Interviewer: The target is a cupin from Halieaceae, possibly one domain of it: MRAFASSFDTNDIEWHHIKGEPGDAYNLDYEYSLLGYDLGAGKLDMMMRFRPGGGYCEPHSHIAATSIMILQGEQHLEEQLPDGGVKKIVRKAGEYALTGRDALPHLETGGPDGAVILLSLQTDTGILFEAFDPTFNKLFDFSIEDMVERWEGR

The starting binder is a nanobody: QVQLVESGGGSVQAGGSLRLSCVASGDTSRIKIYGWFRQAPGKEREGVAALFTETDYAYYADSVKGRFTVSLDNAKNTVYLQMNSLKPEDTALYYCAAETPYGFSFLRESYYRYWGQGTQVTVSA

The two are predicted to dock like this:
Amino acid sequence: MRAFASSFDTNDIEWHHIKGEPGDAYNLDYEYSLLGYDLGAGKLDMMMRFRPGGGYCEPHSHIAATSIMILQGEQHLEEQLPDGGVKKIVRKAGEYALTGRDALPHLETGGPDGAVILLSLQTDTGILFEAFDPTFNKLFDFSIEDMVERWEGR
Amino acid sequence: QVQLVESGGGSVQAGGSLRLSCVASGDTSRIKIYGWFRQAPGKEREGVAALFTETDYAYYADSVKGRFTVSLDNAKNTVYLQMNSLKPEDTALYYCAAETPYGFSFLRESYYRYWGQGTQVTVSA
């Protein structure tokens, strides 16, 4: 069990900035902070931050049971429907959602004032997310150990 | 820690073929992508091909599509680059690279953390 934060104050926690390259299909630009984890329990808590007028995170779907709380701003999602359609979802500060294995792949960004989002993840398989390319072909599974390694190598 | 060792370079006439190999060792279980890059004399290193280990999706630079094929033998932890219909412009030092990705710049060298030392390919007119 490891904890890296004792607060949700965005000025008191460390952030890792993930930024794409010029010429990518869309502007990859977001921050995350690993708050804590327990590999044996399959537990990981993290924060996501999208800047105002900023970019997106990687197309993904949730596999771990994930509690989502919008702490600031708005979470904007574009879910890919099985019929080829797109469902737009907006969650505002104070809203809660629970998502998991049956979640659809989506594109995610913040609203006009950005977003700060708390994610509390529980995995029974070790897998947190499925990652996709910009046309929503599956590329790989992203595990709790992958997230920890990304954070520790930041 | 991951170590990558390329082999299979050499000299060949235009129109010929070569197969490069890259053996990965160390903590390879978390590698999600392998890339092949090349650097011609006096030029910037450029991406040639990339292959995702779990889904076999492959990406190619336009200059090599239809001529080069990337593949993986998981049992040997070895990634291959089959190069057919070689041209003098393919002359370069070829590098193998690996990463646990978080982006879409699969043919950009800044995307990859682990690198081999390169193997030379020379294509004569």

Numbering is sequential along each chain, not an antibody scheme. How does it sit?

Designer: CDR1 faces an acidic target helix carrying Glu145, Asp146 and Glu149. CDR2 lies along the target's Leu139 to Asp141, and CDR3 reaches its loops around Glu21, Tyr26 and Pro59. All structures and outcomes here are model predictions, and experiments could disagree.

Interviewer: The first mutant has isoleucine in place of Lys32, lysine in place of Ser105 and leucine in place of Arg108. What do the originals do?

Designer: They bond to the target's Asp146, Asp24 and Pro22 backbone, respectively. Computed binding goes down sharply. No reliable pose emerges, so lost polar anchors are only a plausible explanation.

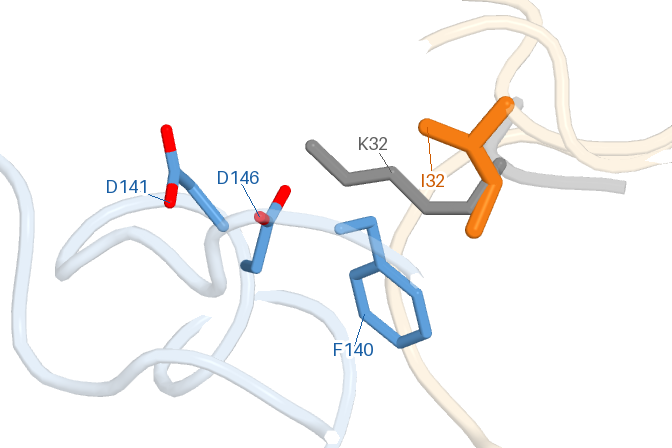
Isoleucine at 32 near Phe140, Asp141 and Asp146, with the old side chain gray, the new orange and target residues blue. Throughout, dashed lines are the polar contacts of just the one model drawn; the description keeps to bonds found in a majority of the models.

Interviewer: What about glutamine in place of Glu54, with tryptophan in place of Tyr102?

Designer: Glu54 bonds to the backbone of the target's like-charged Asp141; Tyr102 contacts its Ile18 and Arg150. Computed binding hardly moves, so the start remains the incumbent, our best so far. Glutamine keeps the bond without the repulsion and tryptophan adds target Phe142, but binder Pro101 loses a backbone hydrogen bond.

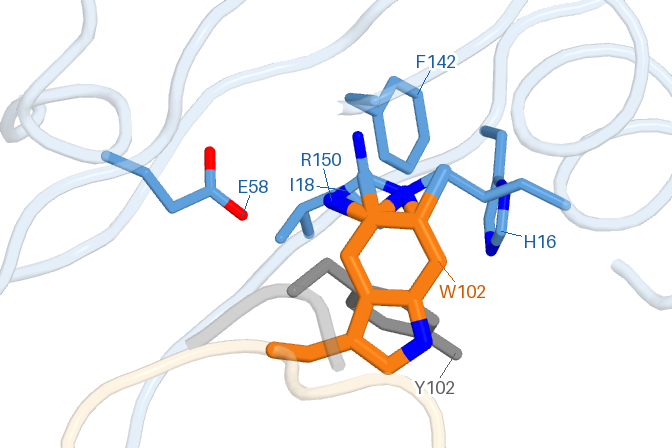
Tryptophan at 102 with the target's Ile18, Phe142 and Arg150.

Interviewer: And valine in place of Ile31, in CDR1?

Designer: Ile31 has no lasting target contact. Predicted binding is essentially unchanged, and the incumbent stays. Valine makes no steady contact either.

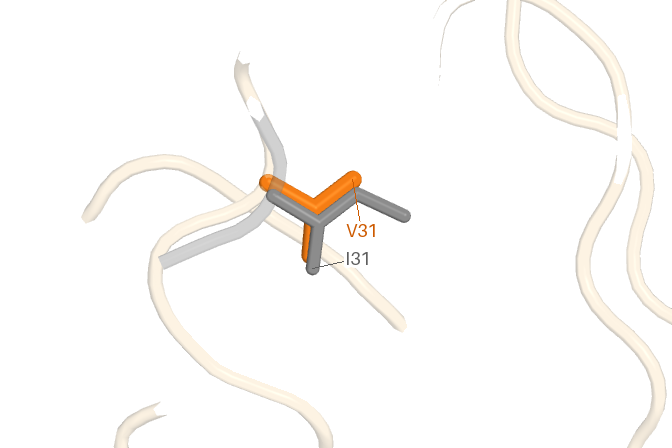
Valine at 31, with no target residue close enough to draw.

Interviewer: Suppose Gln54 and Trp102 return, with leucine in place of Phe104.

Designer: Phe104 spans target loop residues including Tyr26, Leu28, Glu58 and Pro59. This mutant is predicted to bind better and becomes the incumbent. Leucine retains Tyr26, Leu28 and Pro59, while Trp102 now lies against the target's Glu58, His60, Phe129, Ala131, Phe140 and Phe142. Since the pair alone was neutral, leucine tips the balance, perhaps by making room for tryptophan.

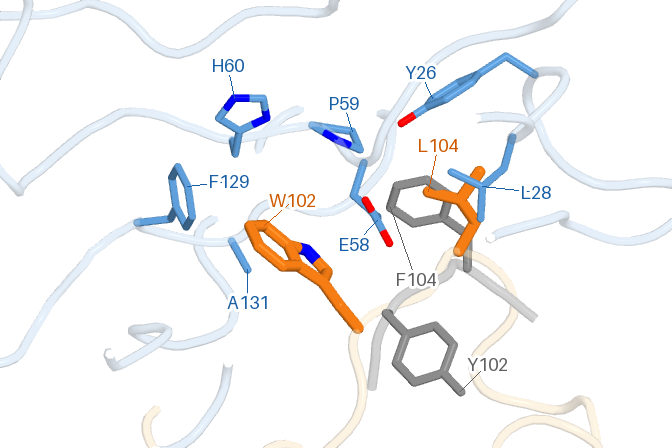
Leucine at 104 and tryptophan at 102 among the target's Tyr26, Leu28, His60 and Phe129.

Interviewer: What does glutamate in place of Tyr59 do?

Designer: Tyr59, in CDR2, hydrogen-bonds to the target's Asp133. The swap is predicted to impair binding and is dropped. Glutamate makes no steady contact, probably because one acid is a poor partner for another; binder Tyr57 takes over the bond.

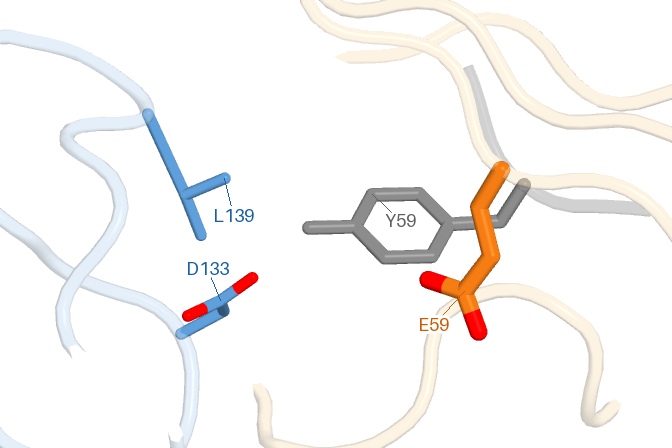
Glutamate at 59 near the target's Asp133 and Leu139.

Interviewer: Next, tyrosine in place of both Phe52 and Ser110.

Designer: Phe52 rests on the target's Leu139 and Phe140; Ser110 hydrogen-bonds to its Glu21. Computed binding goes down, so neither stays. Tyr52 keeps its partners, but Tyr110 touches Glu21 without bonding, and binder Trp102 and Leu104 lose some packing. Either swap could be responsible.

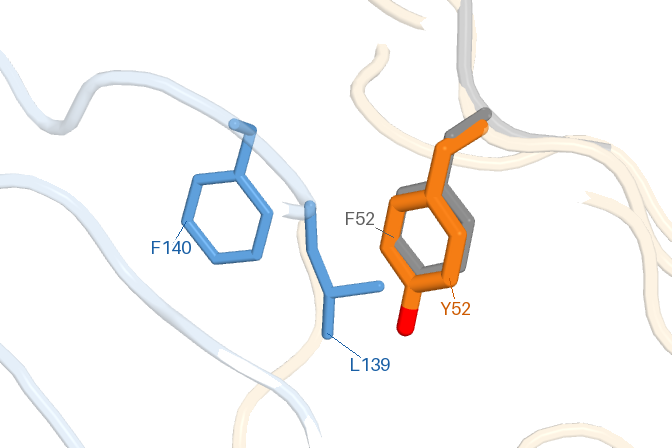
Tyrosine at 52 beside the target's Leu139 and Phe140.

Interviewer: How about isoleucine in place of Phe52, histidine in place of Tyr59 and tyrosine in place of Trp102?

Designer: These hold the target's Leu139 and Phe140, its Asp133, and its patch around Phe129, respectively. The mutant is predicted to bind worse, and the incumbent stands. Isoleucine keeps its contacts, histidine loses Asp133, and tyrosine misses His60, Phe129 and Ala131. Both losses may matter.

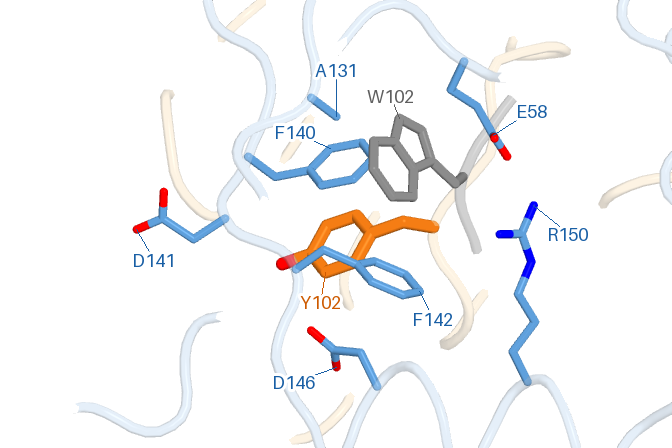
Tyrosine at 102 with the target's Ala131, Phe140, Phe142 and Asp146.

Interviewer: And arginine in place of Leu104?

Designer: Leu104 touches the target's Asp24, Tyr26, Leu28 and Pro59. Computed binding goes down, so leucine stays. Arginine keeps only Leu28; a long, charged side chain seems ill suited to this largely nonpolar spot.

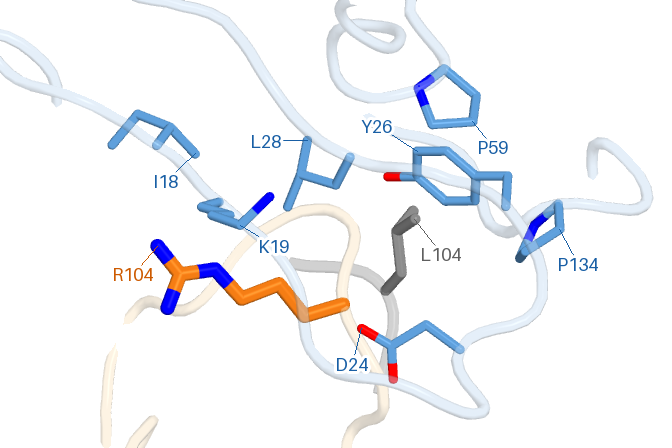
Arginine at 104 near the target's Asp24, Tyr26, Leu28 and Pro59.

Interviewer: What happens with glycine in place of Pro101?

Designer: This CDR3 proline only grazes the target's Phe140. The swap is predicted to improve binding and joins the incumbent. Glycine also just grazes it, though binder Arg30 gains a salt bridge to target Glu145. The local contacts don't explain the gain; backbone freedom might.

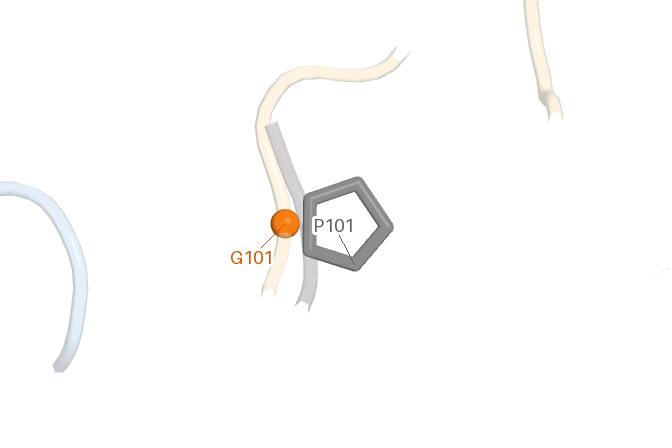
Glycine at 101, with no target residue close enough to draw.

Interviewer: Now phenylalanine in place of Tyr59, lysine in place of Arg108 and leucine in place of Arg113.

Designer: Tyr59 bonds to the target's Asp133, Arg108 bridges its Glu21 and Asp24, and Arg113 brushes its Glu149. Together they are predicted to impair binding and are discarded. Phenylalanine lacks the bonding hydroxyl, lysine loses both salt bridges, and leucine touches nothing steadily. The lost polar links are likely culprits.

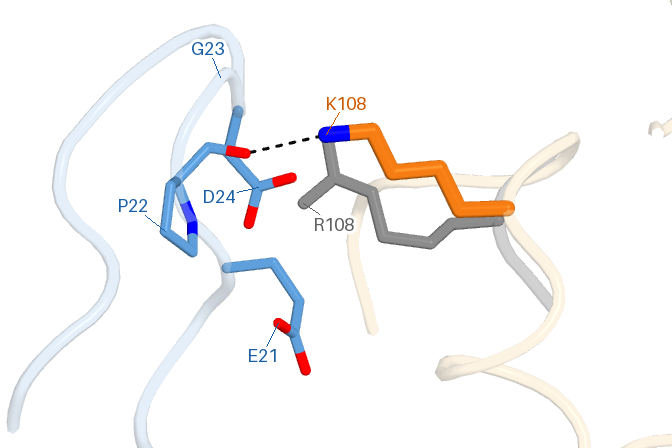
Lysine at 108 near the target's Glu21, Pro22 and Asp24.

Interviewer: What about lysine in place of Arg30 and arginine in place of Lys32?

Designer: Arg30 bridges all three acids on the target helix, and Lys32 bridges Asp146. Computed binding goes down, leaving the incumbent in place. Arg32 keeps its bridge, but Lys30 reaches only Glu149. Arginine's broad charged head may be what engages several acids at once from position 30.

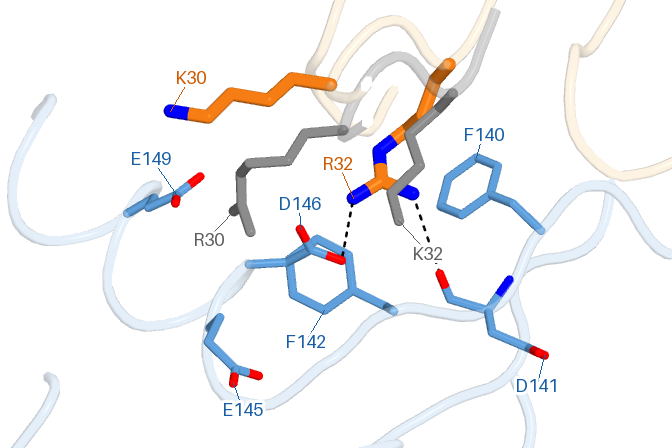
Lysine at 30 and arginine at 32 with the target's Glu145, Asp146 and Glu149.

Interviewer: And threonine in place of Leu104, which sits on the target's Tyr26, Leu28 and Pro59?

Designer: Predicted binding is about level, and leucine is retained. Threonine gives up Pro59 but hydrogen-bonds to target Asp24, apparently an even trade.

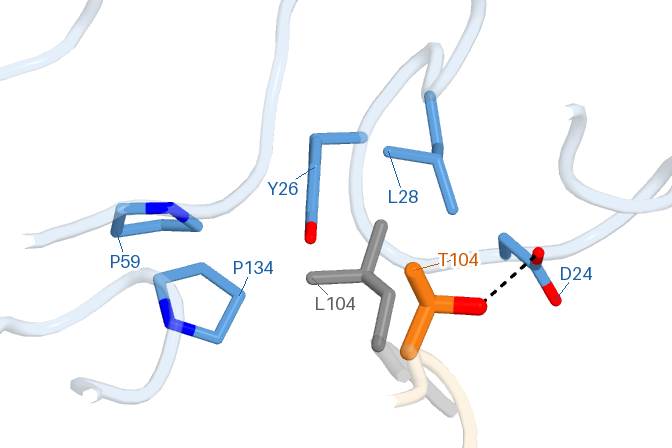
Threonine at 104 with the target's Asp24, Tyr26 and Leu28.

Interviewer: Take tyrosine in place of both Lys32 and Phe106.

Designer: Lys32 bonds to the target's Asp141 backbone as well as Asp146; Phe106 leans on its Leu139. The mutant is predicted to bind far worse and is set aside. Tyr106 keeps Leu139, while Tyr32 hydrogen-bonds to Asp146 but loses the salt bridge and backbone bond. That points to the missing charge, without isolating it.

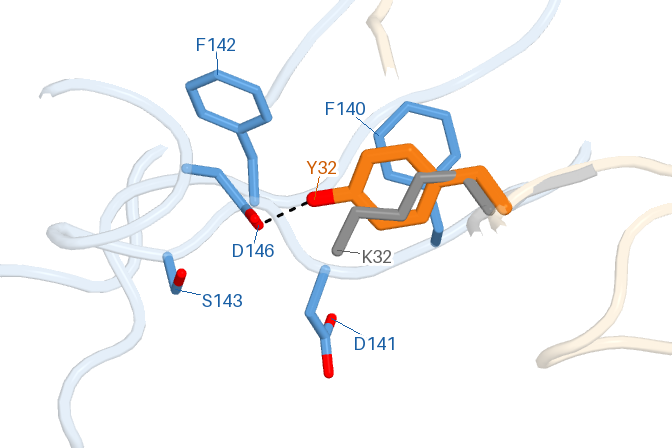
Tyrosine at 32 near the target's Phe140, Phe142 and Asp146.

Interviewer: What of glutamine in place of Trp102?

Designer: Trp102 covers the target's aromatic patch. Computed binding goes down, so tryptophan stays. Glutamine gains a backbone bond to target Arg150 but loses His60, Phe129 and Ala131, suggesting that the large ring's reach matters more.

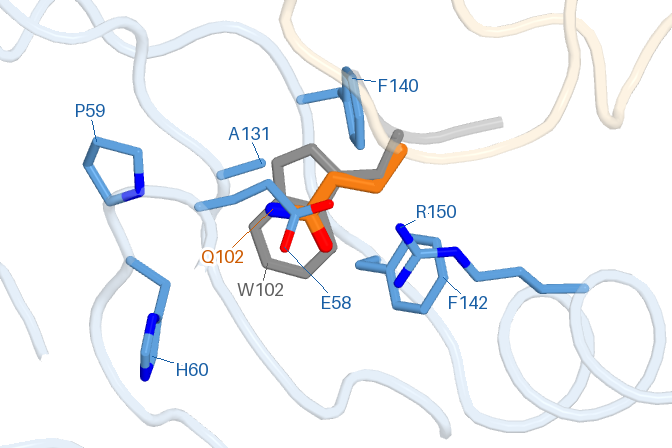
Glutamine at 102 with the target's Glu58, Phe140, Phe142 and Arg150.

Interviewer: Then valine in place of Tyr57, with threonine in place of Ala58?

Designer: Tyr57 hydrogen-bonds to the target's Asn137; Ala58 has no steady partner. The pair is predicted to improve binding and is carried forward. Valine settles on target Leu139, a plausible nonpolar match, while threonine makes no lasting contact. Their contributions can't be separated.

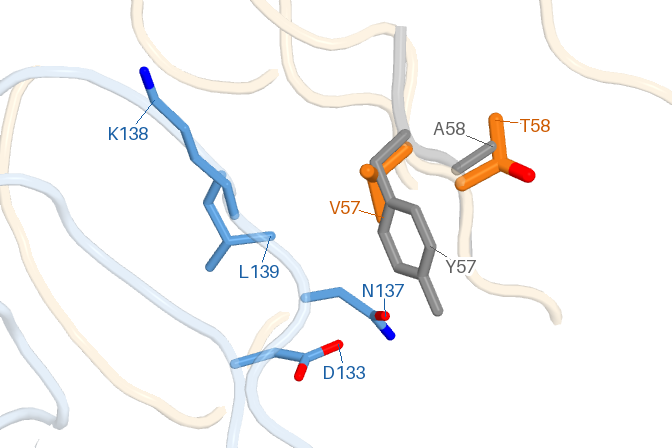
Valine at 57 and threonine at 58 near the target's Asn137 and Leu139.

Interviewer: And glutamate in place of Phe52, on the target's Leu139 and Phe140?

Designer: Computed binding goes down steeply, and the incumbent holds. Glutamate touches the same residues, but burying a charge against them is probably costly. Binder Val57 also loses Leu139.

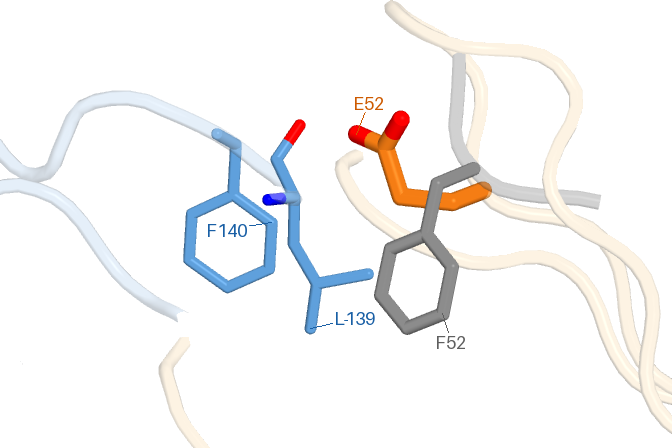
Glutamate at 52 beside the target's Leu139 and Phe140.

Interviewer: Consider proline in place of Tyr59, lysine in place of Ser105 and isoleucine in place of Arg113.

Designer: Tyr59 and Ser105 bond to the target's Asp133 and Asp24; Arg113 skims its Glu149. This mutant is predicted to bind much worse and isn't kept. Lysine bridges Asp24 and isoleucine grazes target Arg154, but proline loses its contacts and might distort the backbone. No single swap is isolated.

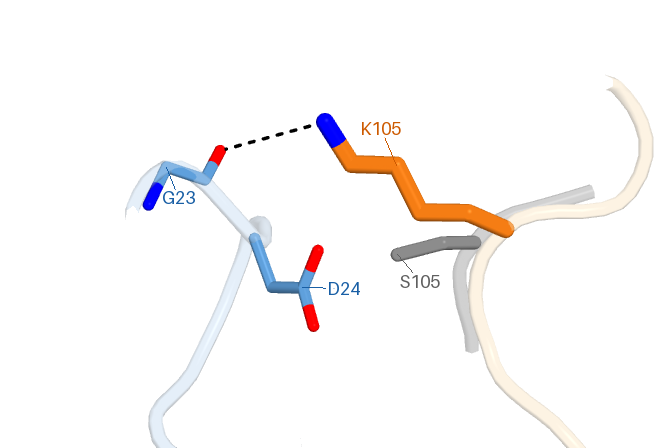
Lysine at 105 with the target's Gly23 and Asp24.

Interviewer: Which design is best overall?

Designer: The one with Gln54, Val57, Thr58, Gly101, Trp102 and Leu104, predicted to bind far better than the start: QVQLVESGGGSVQAGGSLRLSCVASGDTSRIKIYGWFRQAPGKEREGVAALFTQTDVTYYADSVKGRFTVSLDNAKNTVYLQMNSLKPEDTALYYCAAETGWGLSFLRESYYRYWGQGTQVTVSA

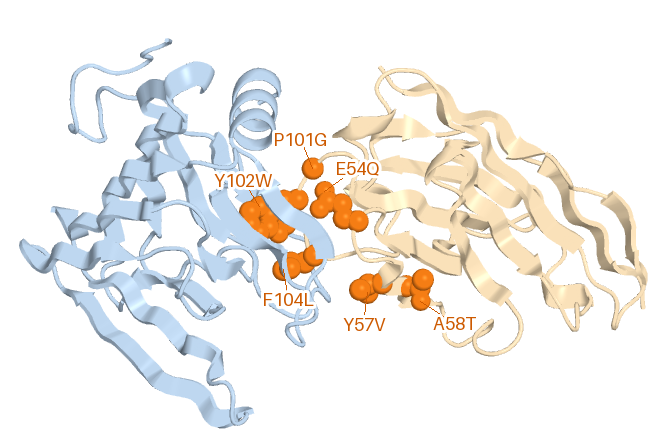
The final complex, target pale blue and binder pale orange, with side chains that differ from the start as orange spheres.

Interviewer: What does this target want from a binder?

Designer: The predictions favor positive charge facing its acids: binder Arg30 and Lys32 at the helix, and Arg108 at Glu21 and Asp24. They favor nonpolar cover for its Leu139 and Phe140, from Phe52, Val57 and Phe106, and tryptophan at 102 on its aromatic patch, alongside a modest residue such as leucine or threonine at 104 and glycine at 101. Tyr59 supplies a hydroxyl for target Asp133. They disfavor glutamate at 52 or 59, arginine at 104, glutamine at 102 and, less certainly, removing the charge at 32.